Nanobody design against a Galdieria LYR protein

The site on this Complex 1 LYR protein domain-containing protein from Galdieria poses a mixed chemical problem. Aromatic and aliphatic side chains lie among acidic and basic ones on a mostly helical surface, so a binder has to cover hydrophobic groups while accommodating the charges beside them. Nothing here has been assayed: structures and effects on binding are all model predictions.

Target sequence: MSVISSPGLRTFIRKSQVRQQYREFLRLVKLAPSSFRQELRDCIRSEFQKHSLETRDDHIAFLLAEGRKRLLDLEKYLKLTR

Starting nanobody: QVQLVESGGGSVQAGGSLRLSCAASGSTSSIVLYGWFRQAPGKEREGVAALLKVVNFKYYANSVKGRFTVSLDNAKNTVYLQMNSLKPEDTALYYCAASTKPRFDLLAPSAYDYWGQGTQVTVSA

A model of the two together, with the target as the first chain:
Amino acid sequence: MSVISSPGLRTFIRKSQVRQQYREFLRLVKLAPSSFRQELRDCIRSEFQKHSLETRDDHIAFLLAEGRKRLLDLEKYLKLTR
Amino acid sequence: QVQLVESGGGSVQAGGSLRLSCAASGSTSSIVLYGWFRQAPGKEREGVAALLKVVNFKYYANSVKGRFTVSLDNAKNTVYLQMNSLKPEDTALYYCAASTKPRFDLLAPSAYDYWGQGTQVTVSA
């Protein structure tokens, strides 16, 4: 019981979810024009680094939910531009 | 549908700073892209900065990188251009622009459907 609900396990799951979301954003960069890709990549990296020290579980969960929404919106935006 | 009103222009000596504001009204939830442009006498209008709302992506012309910062207060539907270390060559009429269509030609005037009236910035030596 304690292992399933331990803070260490929740922290591990959260870090894995953040890393997966970061990778999903970087995958979308390839949809942007080549002249903007490095700056878009830098923007995404900066946003994830801004929150990299966040340890509060409710804040991380909120940020992951916000990131999911932005990921879907960015994908839609990029596909509509080409 | 979208109206843009710039303010904050004026005269300043080289090395000084100014902050331009652009208040958006109307169908502001439809705006996906903001841009700042400038036009000096006898020159073509050129893109200065752009802000892609969906991920707060900011892009700048090389001539202003490190000196200018674009930002958005989404609650007030107001976009800002903070201009630091101003040079005489920054003297121009500055325009706010917006697009409700997804675009990635961020510094091209043709990417933008809505324009403000402009605010004059004059930088003296």

Residues are numbered sequentially along each chain, without an antibody numbering scheme. At the start, all three of the nanobody's CDR loops meet target Tyr77. CDR2 also covers target Phe36, Glu39, Leu40, Cys43, Asp73 and Leu74, while CDR3 reaches Ala32, Pro33, Phe36, Leu78 and Leu80. Every edit is to the binder, and each mutant is made from and compared with the best design so far.

Mutant 1. The predicted binding call for p.Leu52Phe/p.Leu106Phe is a large loss. In the starting design, binder Leu52 in CDR2 rests against target Tyr77, and binder Leu106 in CDR3 against target Phe36. Both edits replace a flexible, branched side chain with a larger, rigid ring. The mutant cannot be placed reliably on the target, so there are no new contacts to show which edit is at fault.

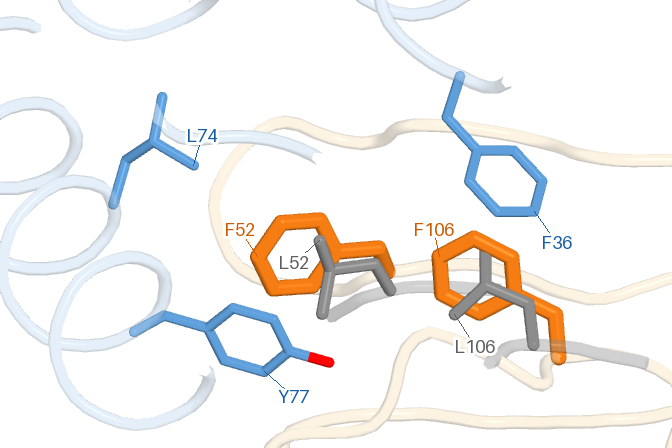
The p.Leu52Phe/p.Leu106Phe edits near target Phe36, Leu74 and Tyr77, with old side chains in gray, new ones in orange and target residues in blue. Here and below, any dashes link polar atoms that lie close in one sampled model; the description keeps to bonds found in a majority of the models.

Mutant 2. The p.Leu52Phe/p.Phe57Ile variant is expected to lose much of its affinity. Binder Phe57 in CDR2 originally lies across target Glu39, Leu40 and Cys43, a stretch that the shorter isoleucine may struggle to cover. Again no dependable complex emerges, and the repeated edit beside target Tyr77 is an equally plausible cause.

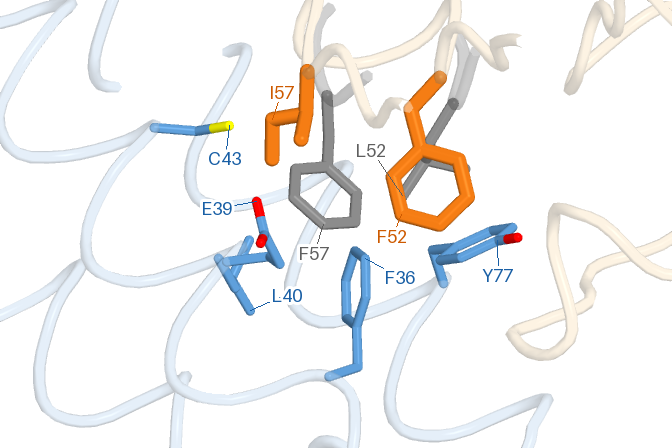
The p.Leu52Phe/p.Phe57Ile edits with target Phe36, Glu39, Leu40, Cys43 and Tyr77.

Mutant 3. In simulations of the complex, p.Leu33Thr/p.Phe57Tyr is predicted to bind far less favorably than the starting design. Binder Leu33 in CDR1 only grazes target Tyr77, and threonine makes that position smaller and more polar. Tyrosine adds a hydroxyl to the ring beside target Glu39. With the binding geometry unresolved, neither edit can be judged separately.

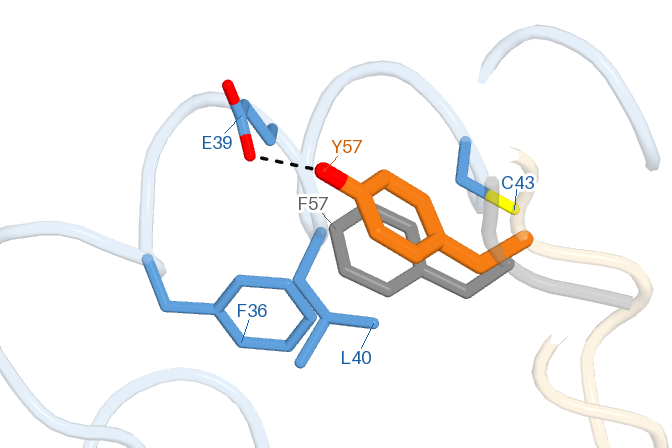
The p.Phe57Tyr edit with target Phe36, Glu39, Leu40 and Cys43.

Mutant 4. For p.Leu52Phe/p.Lys101Asn, the computed call is a large loss. Binder Lys101 in CDR3 has only marginal contact with target Tyr77, and asparagine removes its charge. No trustworthy pose is found. Phe52 has now fared badly with three different partners, which suggests that the ring is poorly tolerated there. The starting design remains the best so far.

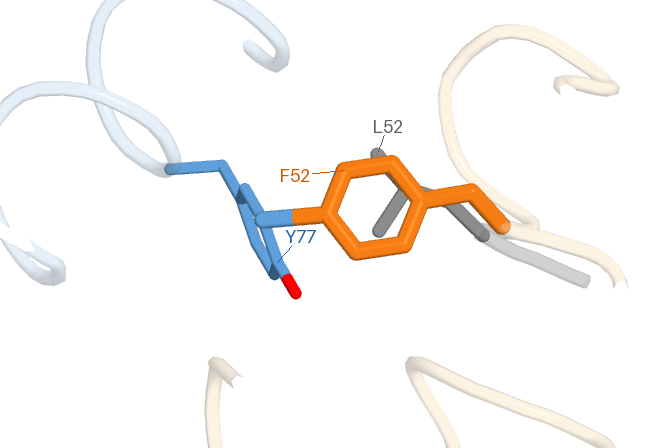
The p.Leu52Phe edit beside target Tyr77.

Mutant 5. The p.Phe57Tyr/p.Phe104Trp variant is predicted to gain affinity, and both edits are carried forward. Binder Tyr57 keeps the old contacts, adds target Phe36 and hydrogen-bonds to target Glu39. In CDR3, binder Phe104 already meets target Ala32, Pro33, Phe36, Tyr77 and Leu78; tryptophan extends this to Leu40 and Thr81, with a hydrogen bond to the latter. Binder Val54 gains packing and a backbone hydrogen bond with target Arg70, while target Glu39 loses its contact with binder Tyr59 and its salt bridge to framework Lys65. Both new rings pair a broad face with a hydrogen-bond donor, which plausibly suits a hydrophobic patch with polar edges.

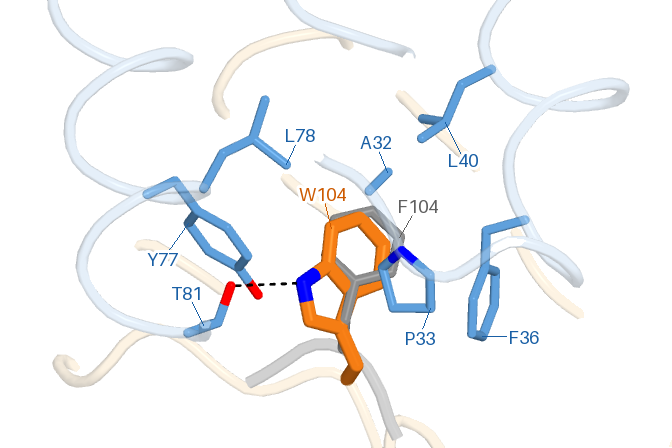
The p.Phe104Trp edit among target Ala32, Pro33, Phe36, Leu40, Tyr77, Leu78 and Thr81.

Mutant 6. Modelled with the target, p.Leu33Gly/p.Leu52Phe binds far less favorably than the best design so far. Binder Phe52 still meets target Tyr77, but Gly33 makes no lasting contact and binder Val32 comes away from that tyrosine. Binder Val54 trades target Arg70 for Tyr77, and binder Val55 picks up target Phe25. This suggests that the loops shift, whether from crowding by the ring or from the flexibility of glycine.

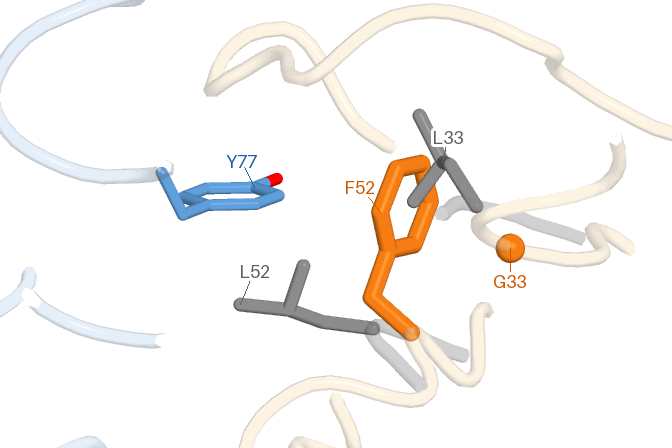
The p.Leu33Gly/p.Leu52Phe edits near target Tyr77.

Mutant 7. The predicted call for p.Trp104Phe/p.Leu106Phe is a large loss. Binder Phe104 gives up target Ala32, Leu40 and the hydrogen bond to Thr81, while Phe106 meets target Phe36 just as leucine does. CDR2 also loosens: Val54 loses its hydrogen bond to target Arg70, Tyr57 leaves target Leu40, and Tyr59 leaves target Phe36. The smaller ring at 104 is a likely contributor, though it is not tested alone.

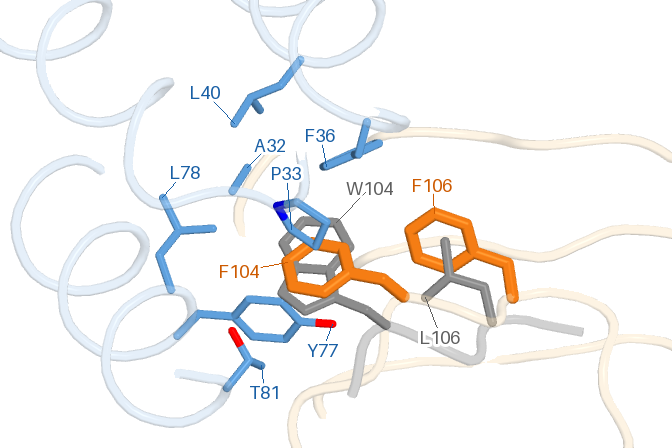
The p.Trp104Phe/p.Leu106Phe edits with target Ala32, Pro33, Phe36, Leu40, Tyr77, Leu78 and Thr81.

Mutant 8. The p.Arg103Asn/p.Leu106Phe variant is expected to gain affinity, and it becomes the best design so far. Binder position 103 in CDR3 hydrogen-bonds to target Tyr77 through its backbone, which asparagine does as arginine did. Binder Phe106 keeps the contact with target Phe36. Since the partners are unchanged, the contacts do not explain the gain. Phe106 is evidently acceptable in this setting, despite its presence in mutants 1 and 7.

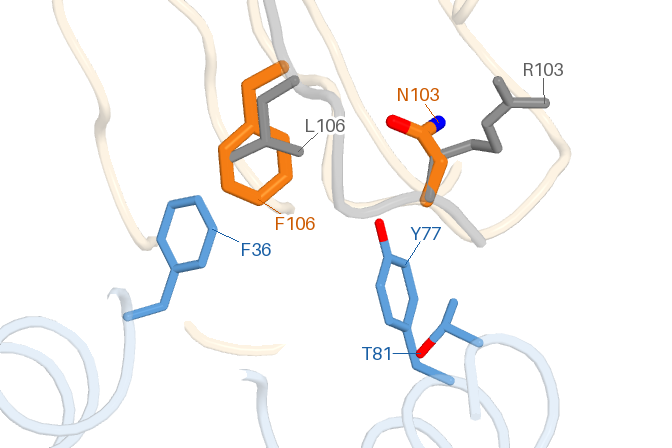
The p.Arg103Asn/p.Leu106Phe edits with target Phe36, Tyr77 and Thr81.

Mutant 9. In simulations, p.Tyr57Phe/p.Trp104Phe is predicted to bind less favorably than the best design so far. This reverses mutant 5 in the newer background. Binder Phe57 loses target Phe36 and the hydrogen bond to Glu39, and binder Phe104 loses target Leu40 and the hydrogen bond to Thr81. The result supports the tyrosine and tryptophan as a pair, without dividing the credit between them.

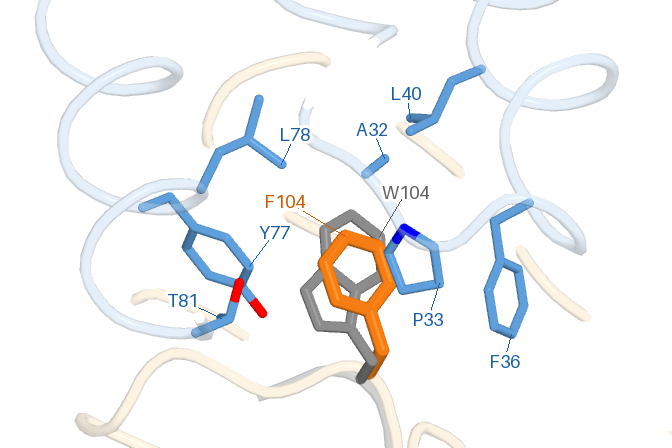
The p.Trp104Phe edit with target Ala32, Pro33, Phe36, Leu40, Tyr77, Leu78 and Thr81.

Mutant 10. The computed call for p.Val32Thr/p.Val55Tyr is a large loss. Before the edits, binder Val32 in CDR1 touches target Tyr77, and binder Val55 in CDR2 sits against target Phe25 and Leu74. Threonine puts a hydroxyl into a nonpolar contact, and tyrosine may be too large for the space valine occupies. Both ideas remain conjecture because the mutant has no reliable pose.

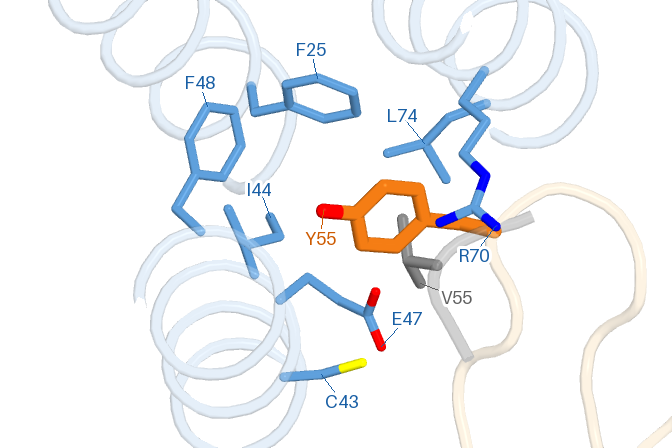
The p.Val55Tyr edit among target Phe25, Cys43, Ile44, Glu47, Phe48, Arg70 and Leu74.

Mutant 11. The p.Val32Leu/p.Trp104Phe variant is predicted to lose affinity heavily. Binder Leu32 keeps valine's contact with target Tyr77 and adds none. Phe104 again gives up target Ala32, Leu40 and the Thr81 hydrogen bond, while binder Tyr57 and Tyr59 withdraw from target Leu40 and Phe36, respectively. The resemblance to mutant 7 suggests that Trp104 helps seat the neighboring CDR2 rings.

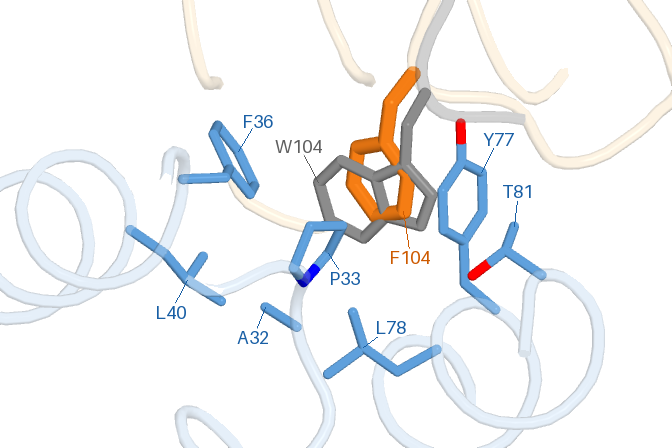
The p.Trp104Phe edit surrounded by target Ala32, Pro33, Phe36, Leu40, Tyr77, Leu78 and Thr81.

Mutant 12. In the modelled complex, p.Tyr57Lys/p.Tyr59Gln binds far less favorably than the best design so far. Binder Lys57 forms a salt bridge with target Glu39 and still touches Cys43, but loses Phe36 and Leu40. Binder Gln59 keeps no stable contact where tyrosine leaned on target Phe36. An ion pair at the edge seems to be poor compensation for uncovering this hydrophobic surface.

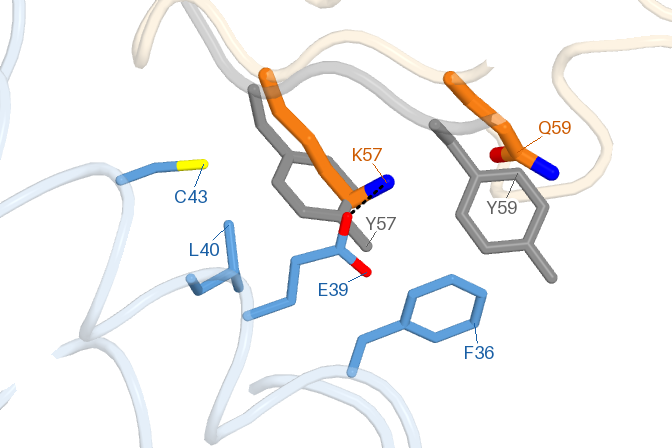
The p.Tyr57Lys/p.Tyr59Gln edits with target Phe36, Glu39, Leu40 and Cys43.

Mutant 13. The predicted call for p.Asn56Met/p.Phe106Trp is a large loss. Binder Asn56 in CDR2 hydrogen-bonds to target Glu47; methionine cannot replace that bond and only brushes target Cys43 and Arg70. Binder Trp106 retains target Phe36 and adds a hydrogen bond to Tyr77. Depriving the glutamate of its partner may be the cost, although the extra bulk at 106 could also contribute.

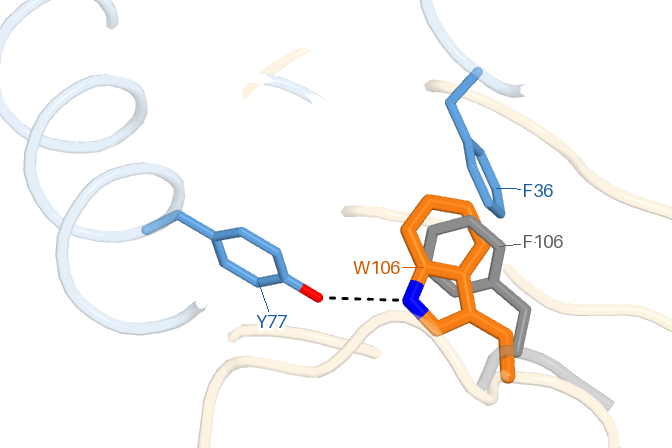
The p.Phe106Trp edit with target Phe36 and Tyr77.

Mutant 14. The p.Val32Trp/p.Leu33Ile variant is expected to gain affinity, and both edits are kept. Where binder Val32 reaches only target Tyr77, tryptophan also spans Asp73 and Lys76. Binder Ile33 lightly touches target Tyr77, whereas Leu33 has no persistent contact in the preceding design. The broad indole lying along the target helix is the likelier source of the gain, but the edits are not separated.

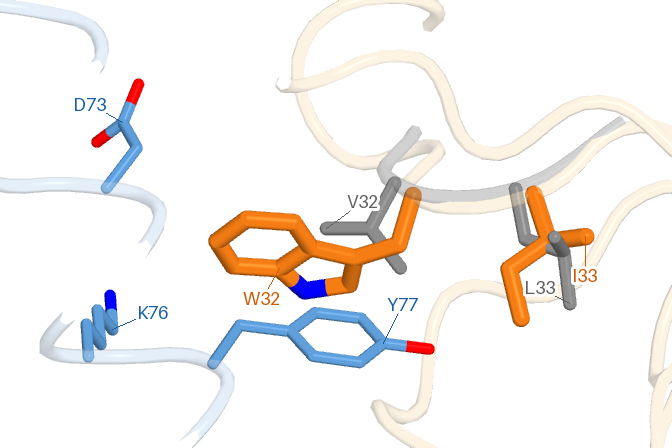
The p.Val32Trp/p.Leu33Ile edits with target Asp73, Lys76 and Tyr77.

Mutant 15. In simulations, p.Trp32Lys/p.Trp104Val is computed to bind far less favorably than the best design so far. Binder Lys32 retains only target Tyr77 and forms no salt bridge with nearby Asp73. Binder Val104 keeps just target Pro33 and Phe36, losing the rest of the pocket. Binder Val54, Asn56 and Tyr57 also lose packing against target Arg70, Glu47 and Leu40, respectively. Removing both indoles probably leaves too little surface covered.

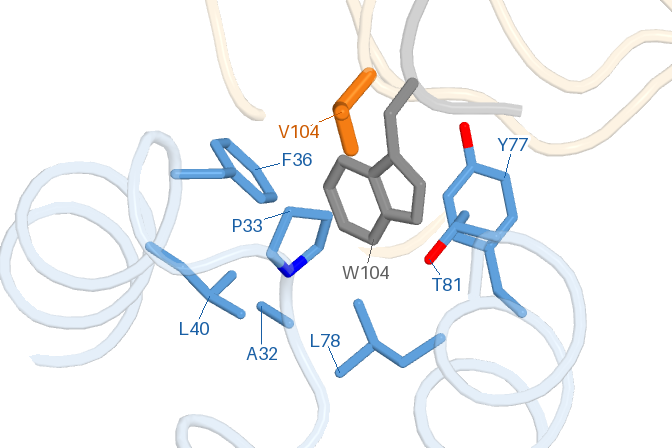
The p.Trp104Val edit with target Ala32, Pro33, Phe36, Leu40, Tyr77, Leu78 and Thr81.

Mutant 16. For p.Ile33Glu/p.Tyr59Trp, the computed call is a large loss. Binder Glu33 now packs against and hydrogen-bonds to target Tyr77, Trp59 adds target Glu39 to its Phe36 contact, and binder Pro102 reaches target Thr81. However, binder Asn56 and Tyr57 lose packing with target Glu47 and Leu40, respectively. These contacts hardly explain so large a drop; partial burial of the new charge or displacement of CDR2 might.

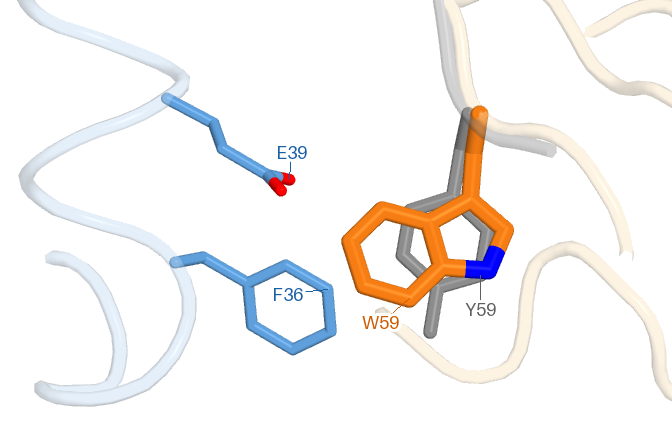
The p.Tyr59Trp edit with target Phe36 and Glu39.

Mutant 17. The p.Ile33Trp/p.Pro102Leu variant is predicted to lose much of its affinity. Binder Trp33 hydrogen-bonds to target Tyr77, and Leu102 in CDR3 adds target Thr81 to proline's contacts with Tyr77 and Leu80. Meanwhile binder Leu52 leaves target Tyr77, and binder Tyr57 and Tyr59 both leave target Phe36. Added bulk at 33, or the loss of proline's backbone restraint, may unseat CDR2.

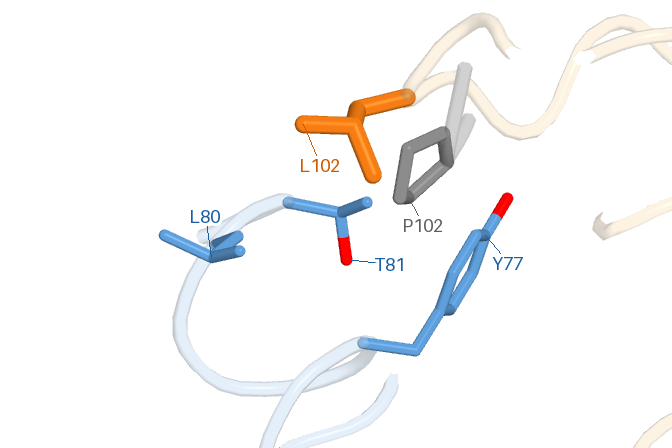
The p.Pro102Leu edit with target Tyr77, Leu80 and Thr81.

The best design overall is mutant 14, which carries p.Val32Trp/p.Leu33Ile/p.Phe57Tyr/p.Arg103Asn/p.Phe104Trp/p.Leu106Phe. It is predicted to bind far better than the starting nanobody, and its interface is modelled with confidence.

Final nanobody: QVQLVESGGGSVQAGGSLRLSCAASGSTSSIWIYGWFRQAPGKEREGVAALLKVVNYKYYANSVKGRFTVSLDNAKNTVYLQMNSLKPEDTALYYCAASTKPNWDFLAPSAYDYWGQGTQVTVSA

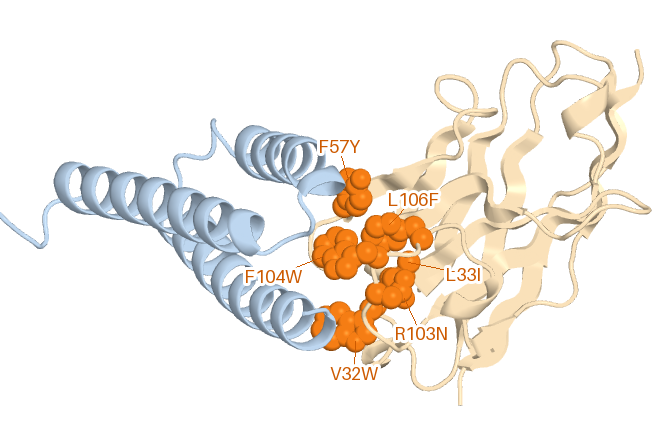
The whole final complex, with the target in pale blue, the binder in pale orange and side chains that differ from the start as orange spheres.

The predictions favor aromatic coverage of the target's hydrophobic patch, with hydrogen bonds at its rim. On the binder, that means tryptophan at 104 to span target Phe36, Leu40, Tyr77 and Leu78 and bond to Thr81, and tyrosine at 57 to cover target Leu40 and Cys43 and bond to Glu39. Binder Tyr59 and Phe106 flank target Phe36, and Trp32 lies along target Asp73, Lys76 and Tyr77.

Elsewhere the favored side chains are compact: binder Ile33, Leu52 and Pro102 around target Tyr77, Val54 and Val55 by target Leu74, and Asn56 as the partner for target Glu47. The backbones of binder Lys53 and Val54 bond to target Arg70, and that of Asn103 to target Tyr77. Because every edit is tested in a pair, the cautions apply with some uncertainty to single positions. The predictions argue most consistently against phenylalanine at binder position 52 and anything smaller than tryptophan at 104. They also disfavor trading interface rings for lysine or glutamine, and adding new contacts at the expense of CDR2's existing fit.